Engineer: The target is the bifunctional protein PaaZ from Eubacteriales.

Target sequence: MVKSASRTITEADIVNFSALTWDHNPLHTNEEFAKTTPHGERIAHGALTFAYSVGLMNMLRRGEGTVIAYAGINVKYTAPVHPGDTIHCVCTVTDKKETKKADRGLIFQKVDVVNQNGVTVVEEECTLMVRRMPAQ

Starting nanobody, numbered sequentially along the chain: EVQLVESGGGLVQAGESLRLSCAASGSTDGIDLMGWYRQPPGKQREGVAAIYLNGYKVYAESVKGRFAISKANAKNTVYLQMNSLRPEDTAVYYCKVRRRHRFYWGQGTQVTVSS

In silico complex, binder last:
């Protein structure tokens, strides 16, 4: 089990993600509208939180073997994220498998994205293809 | 400095029920959401439901399966419930909270309904 660095999600992150992705749902963009919802203010896109977890995980893997690709990911959004919330990732490797190519393998991970209150806001099941170092 | 209070509202008929509640009290450390709202007769305000601190939830959409929400015993409270009610679930209500990133409120309740 390994933990990433933390990152605070800001209003700016939400604005920029909306602009980048064209997801302009009023829940993320219109404060007057968002105030009338039970959330009480704008909230982050689920996808924003997921995308940011990928960055946090990547920082955690610095200096290790190279990730070739994400072979697959399942994502569940389990609680909303508000401006000012701080997240980090908790990662557990659940399996490893050889492939037919000796220069790469598969790693299976469970990743929980957790906020400042210890609440999991995203659950991920990731499969990574990684490059292997030759035997010494 | 939080406070809140609310309680069980009043009157009723139409398809009846009620419940509400709220509580909270002084400063009540990080809270992190809770819920309700409402207001009608002159209108605006609104919301209606919420929860989190991982009982997630939310609602509105004119109170989906006819309310519910809830929360924990011996905690900061909440509740709501309500059920089939109607004449457009009359209003006042309130509660709210959040805490560290603000909100608060309280000093609502009423309800009514009739028909």
């Amino acid at each position: 089990m390994v933990k990433s660095a933390s990152r605070t999600i800001t209003e700016a992150d939400i604005v920029n993600f909306s602009a980048l992705t064209w997801d302009h749902n009023p829940l993320h963009t219109n404060e007057e509208f968002a105030k009338t919802t039970p959330h009480g203010e704008r909230i982050a896109h689920g996808a924003l939180t997921f995308a940011y977890s990928v960055g946090l995980m990547n920082m955690l893997r610095r200096g290790e073997g190279t990730v070739i690709a994400y072979a697959g990911i399942n994502v569940k959004y389990t609680a909303p994220v508000h401006p000012g919330d701080t997240i980090h990732c908790v990662c557990t490797v659940t399996d490893k498998k050889e492939t037919k190519k000796a220069d790469r393998g598969l790693i299976f991970q469970k990743v929980d994205v957790v906020n400042q209150n210890g609440v999991t806001v995203v659950e991920e099941e990731c499969t990574l293809m990684v490059r292997r170092m030759p035997a010494q | 400095e939080v406070q809140l209070v609310e309680s069980g509202g009043g009157l009723v008929q139409a398809g009846e029920s009620l419940r509400l509640s709220c509580a909270a009290s002084g400063s009540t450390d990080g809270i992190d959401l809770m819920g309700w709202y409402r207001q009608p007769p002159g209108k605006q305000r609104e919301g209606v439901a919420a929860i989190y601190l991982n009982g997630y939830k939310v609602y509105a959409e004119s109170v989906k399966g006819r309310f519910a929400i809830s929360k924990a015993n011996a905690k900061n409270t909440v509740y709501l419930q309500m059920n089939s009610l109607r004449p457009e679930d009359t209003a006042v209500y309130y509660c709210k909270v959040r805490r560290r990133h603000r909100f608060y409120w309280g000093q609502g309740t009423q309800v009514t309904v009739s028909s």

Analyst: Every structure and change in binding discussed here is predicted, not measured.

Engineer: Does N54R improve the binder's affinity for the target?

Analyst: No, predicted affinity drops. The binder's Asn54, in CDR2, rests against Val119 in a target loop. With arginine there, no reliable pose emerges, so there are no new contacts to compare. The long, charged side chain may suit that spot poorly as the binder currently sits. The starting design remains the running best.

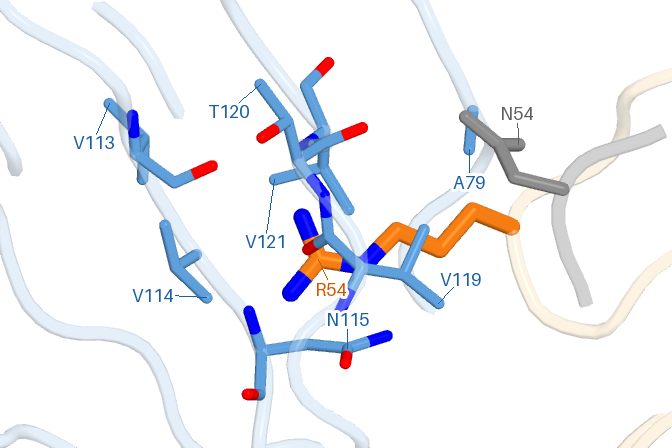
N54R near target Ala79, Val119 and Val121, with the old side chain in gray, the new one in orange and target residues in blue. In every panel, a dashed line is a polar contact in that particular model; the text counts only contacts that most of the models share.

Engineer: Does N54I make the binder less effective?

Analyst: Yes, it is predicted to be less effective, and the substitution is dropped. Isoleucine might seem a natural partner for the target's hydrophobic Val119, but the variant cannot be placed with confidence. Matching one nonpolar neighbour is apparently not enough.

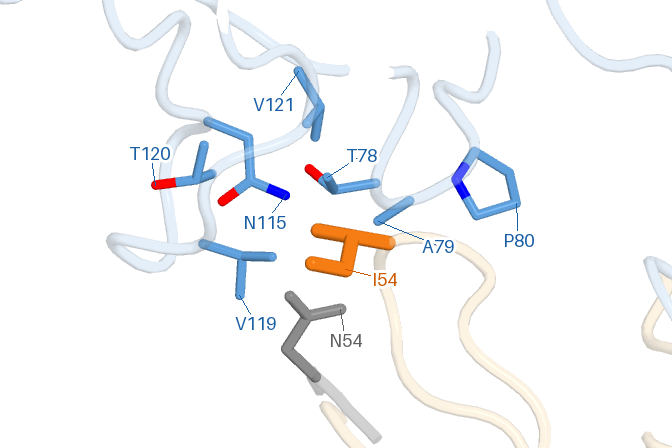
N54I beside target Thr78, Pro80 and Val119.

Engineer: Do L53I and N54R together improve recognition of the target?

Analyst: No, modelled recognition worsens, so neither is kept. The binder's Leu53 only grazes target Val119, the residue Asn54 leans on, and changing both CDR2 positions leaves the pose uncertain. Since N54R also loses alone, this says little about L53I.

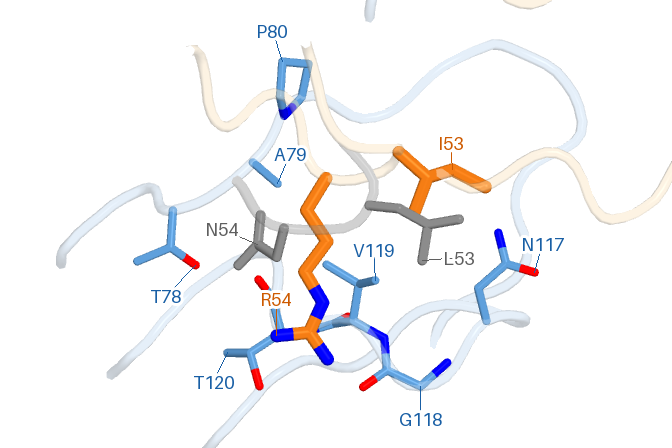
L53I and N54R with target Pro80, Asn117 and Val119.

Engineer: After L53I and F103M, does binding go down?

Analyst: Yes, predicted binding goes down, and the starting design stays. Phe103, in the binder's CDR3, lies against target Gly40 and Glu41, while Leu53 makes little contact. The variant has no dependable pose. A flexible methionine may replace the flat ring poorly in this arrangement, but the two substitutions are not separated.

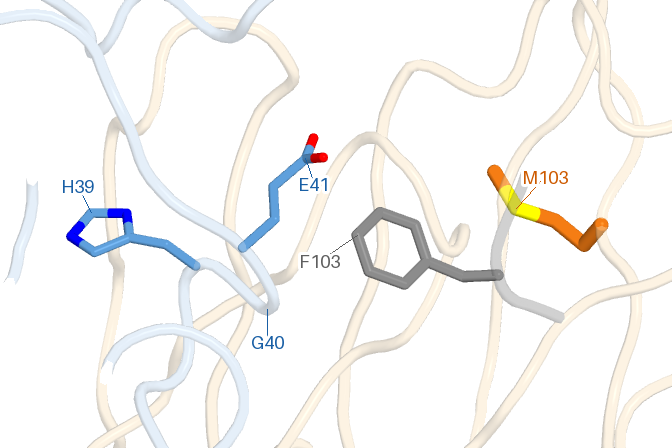
F103M next to target His39, Gly40 and Glu41.

Engineer: How does the variant with K96S and R98L fare against the running best?

Analyst: It fares far better in the predictions and becomes the running best. Both positions are in the binder's CDR3. Lys96 only brushes target Gly40, and Ser96 has no consistent contact. Arg98 forms salt bridges with target Glu41 and Asp85 and lies against His82, whereas Leu98 just reaches target Leu27.

Those lost contacts do not explain a gain, but the pose also shifts. The binder's Tyr37 now packs against target Thr37. Its Tyr52 gains packing with target Thr78 and Ala79 and loses packing with His39, while keeping the hydrogen bond to it. Removing two long, positive side chains may let the binder settle into a better fit, though neither substitution can be credited alone.

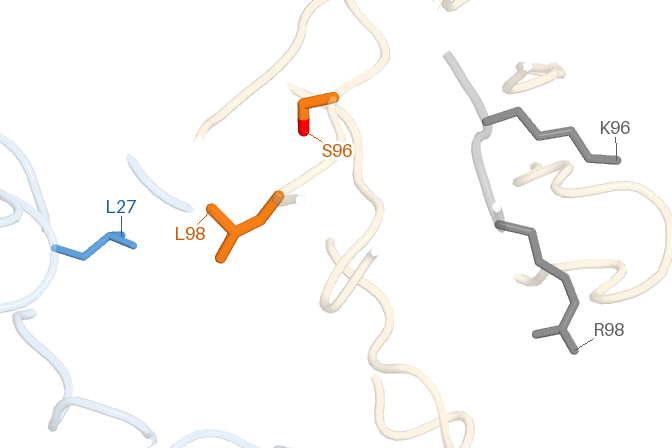
K96S and R98L with target Leu27.

Engineer: Would adding L33G and Y52N be preferred over the running best?

Analyst: No, the running best is predicted to bind far better and is retained. The binder's Leu33, in CDR1, has only a glancing contact with target His39. Tyr52, in CDR2, hydrogen-bonds to that histidine and covers target Thr78, Ala79 and Pro80. The variant finds no convincing pose. Asparagine is probably too short to do both jobs, and glycine may also loosen CDR1.

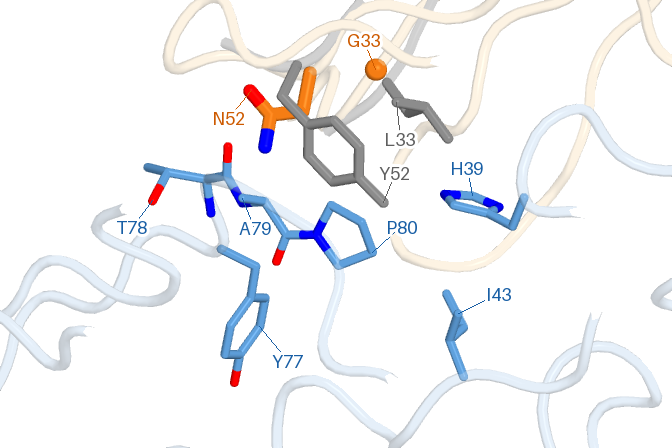
L33G and Y52N near target His39, Ile43 and Pro80.

Engineer: Do L33V and Y52Q improve affinity?

Analyst: No, computed affinity drops sharply, and both are discarded. Valine keeps the binder's position 33 hydrophobic, and glutamine reaches further than asparagine, yet the pose is again unresolved. An amide can form hydrogen bonds, but it plausibly cannot replace a ring spread across target Thr78 to Pro80.

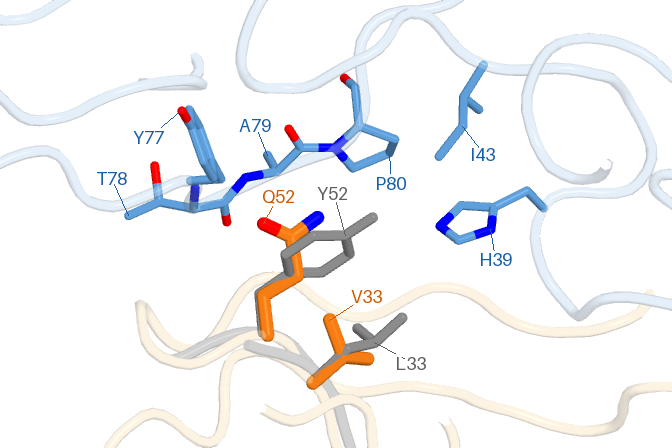
L33V and Y52Q beside target His39, Thr78 and Ala79.

Engineer: Do A50K and Y52K render the binder less effective?

Analyst: Yes, it is expected to be far less effective, so the running best holds. The binder's small Ala50, in CDR2, sits against target Pro38. Lysine there could crowd the proline, while lysine at position 52 swaps aromatic packing for a charge that is costly to bury. No trustworthy pose is available to tell these explanations apart.

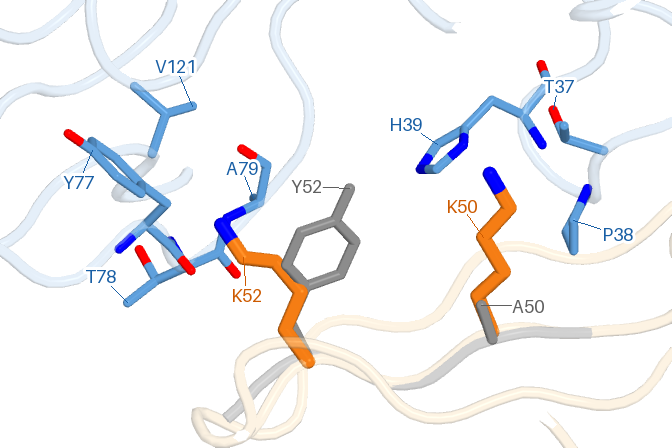
A50K and Y52K with target Pro38, His39 and Thr78.

Engineer: With N54R on the current running best, does binding go down?

Analyst: No, predicted binding goes up instead, and N54R joins K96S and R98L. In the shifted pose, the binder's Asn54 lies against target Thr78 rather than Val119. Arg54 keeps that contact and also reaches Glu123 on a target strand, packing against it and forming a salt bridge. The same substitution loses in the starting design, so its value seems to depend on a pose that brings an acidic partner within reach.

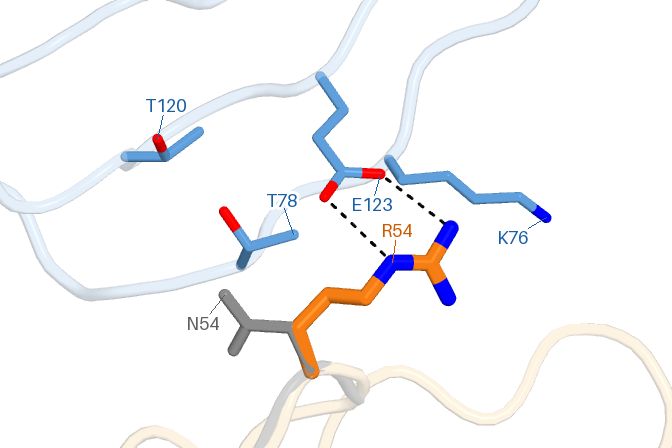
N54R among target Lys76, Thr78 and Glu123.

Engineer: How does the variant with Y52M and Y56W fare?

Analyst: It is predicted to fare far worse and is set aside. The binder's two CDR2 tyrosines share target Ala79 and Pro80, with Tyr56 also meeting Val119. The variant has no clear placement. Methionine lacks the ring and hydroxyl of Tyr52, and tryptophan may be too bulky at position 56, so either could be responsible.

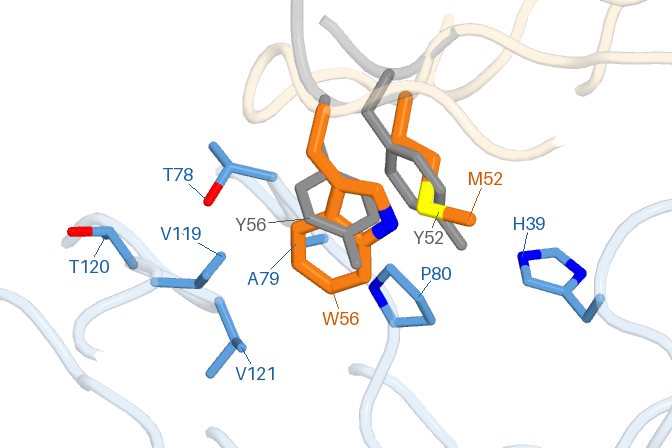
Y52M and Y56W near target His39, Pro80 and Val119.

Engineer: Would Y52N with V58Y be preferred for engaging the target?

Analyst: No, the running best binds far better in the predictions and stays. The binder's Val58, in CDR2, fits against target Pro38 and His39. A tyrosine there evidently does not make up for removing the one at position 52, and it may add crowding. The variant's pose is too uncertain to check that.

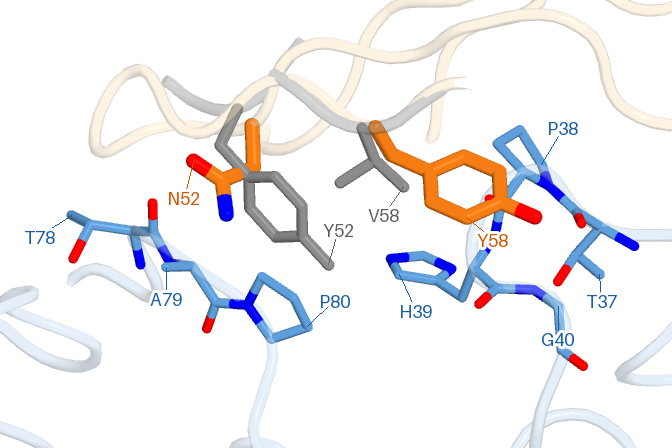
Y52N and V58Y beside target Pro38, His39 and Pro80.

Engineer: Do Y52V and R54F improve affinity?

Analyst: No, predicted affinity falls steeply, and neither carries forward. Valine cannot supply the side-chain hydrogen bond to target His39, and phenylalanine cannot form the salt bridge with target Glu123. No reliable pose results, perhaps because both polar links go at once.

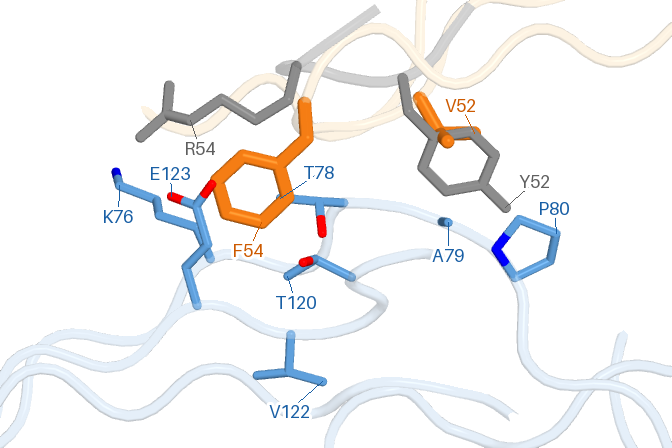
Y52V and R54F with target Thr78, Pro80 and Glu123.

Engineer: Do Y52L and R54W make the binder less effective?

Analyst: Yes, far less effective as modelled, leaving the running best unchanged. These larger hydrophobic side chains also give no settled pose. They remove the same hydroxyl and charge, which suggests that nonpolar bulk does not replace the links to target His39 and Glu123.

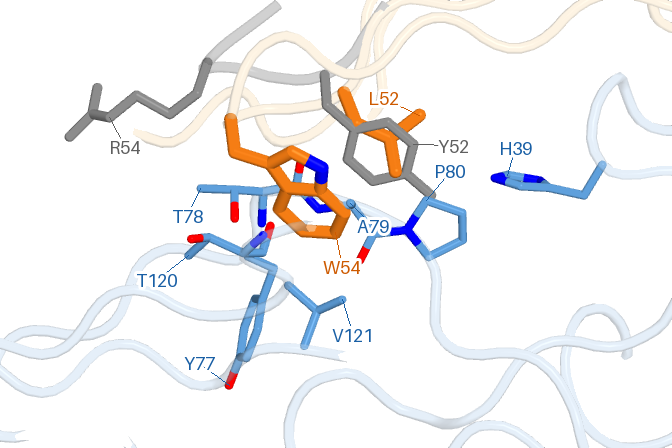
Y52L and R54W near target His39, Thr78 and Thr120.

Engineer: Do L53I and F103M improve recognition when added to the current running best?

Analyst: Yes, predicted recognition improves, and both are kept. The binder's Leu53 now rests against Lys76 on a target strand, and Ile53 preserves that contact. Phe103 now lies against target Leu27, while Met103 has no persistent partner. These contacts do not explain the gain or show which substitution supplies it. The pair loses in the starting design, where both positions have different neighbours, so context again seems to matter.

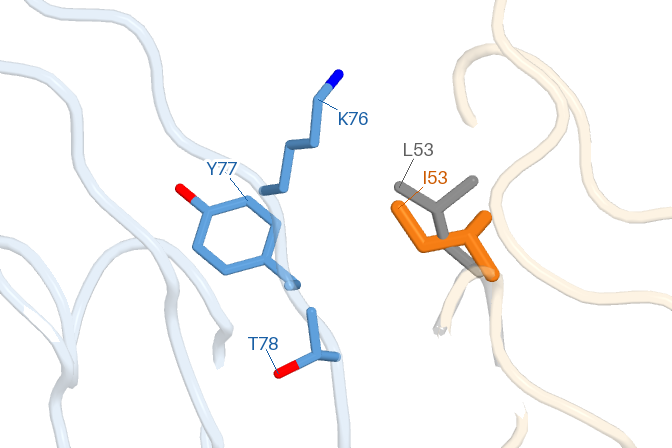
L53I beside target Lys76, Tyr77 and Thr78.

Engineer: After Y56L and Y59L, does binding go down?

Analyst: Yes, computed binding goes down a long way, and the pair is dropped. In the binder's CDR2, Tyr56 spans target Ala79, Pro80 and Val119, while Tyr59 only skims Pro38. The variant cannot be positioned with confidence. Losing the ring at position 56 is the likelier cause, although Tyr59 could help support the binder's own fold.

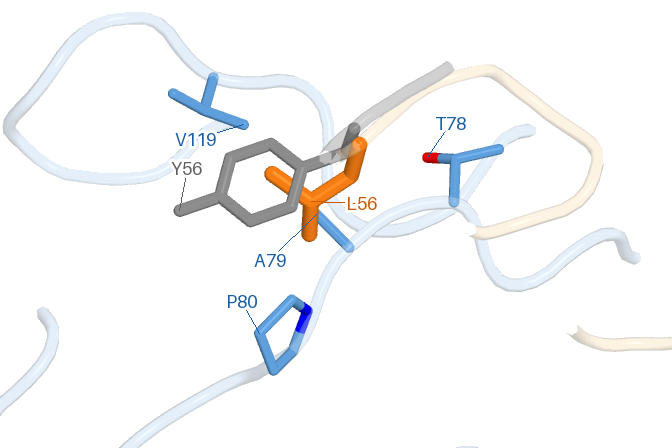
Y56L with target Ala79, Pro80 and Val119.

Engineer: Which design is best overall?

Analyst: The one carrying L53I, N54R, K96S, R98L and F103M. It is predicted to bind far better than the starting design, and its interface is modelled with confidence.

Final sequence: EVQLVESGGGLVQAGESLRLSCAASGSTDGIDLMGWYRQPPGKQREGVAAIYIRGYKVYAESVKGRFAISKANAKNTVYLQMNSLRPEDTAVYYCSVLRRHRMYWGQGTQVTVSS

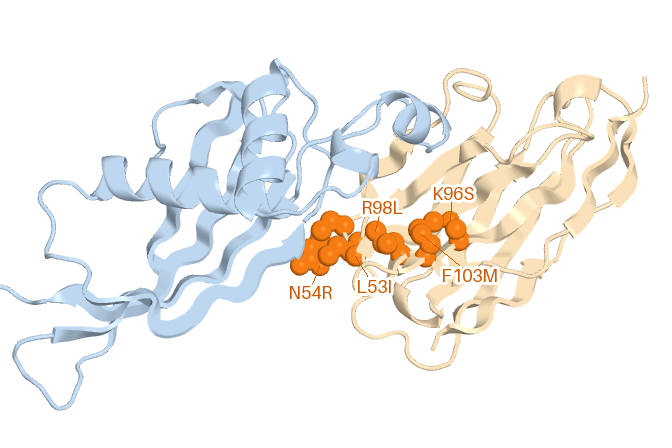
The whole final complex, with the target in pale blue, the binder in pale orange and side chains that differ from the start as orange spheres.

Engineer: What does this target want from a binder?

Analyst: The predictions favor an interface carried by CDR2, laid across the target loops around Pro38 and Pro80. The binder's Tyr52 offers a hydrogen bond to target His39 and a ring against Thr78, Ala79 and Pro80, and its Tyr56 extends the aromatic cover to target Val119. The binder's compact Ala50 and Val58 fit against target Pro38. From the framework, Tyr37 meets that proline too, and Gly47 makes a backbone hydrogen bond with target Thr36.

They also favor uncharged Ser96 and Leu98 together in CDR3, even at the cost of two salt bridges. In the resulting pose, the binder's position 54 suits a long, positive arginine that reaches target Glu123, and Ile53, against target Lys76, is favored in combination with Met103.

They disfavor replacing the binder's Tyr52 or Tyr56, enlarging Ala50 or Val58, and trading Arg54 for an aromatic residue, though each of those warnings comes from paired substitutions. A substitution disfavored in one pose can be worth another trial once the pose changes.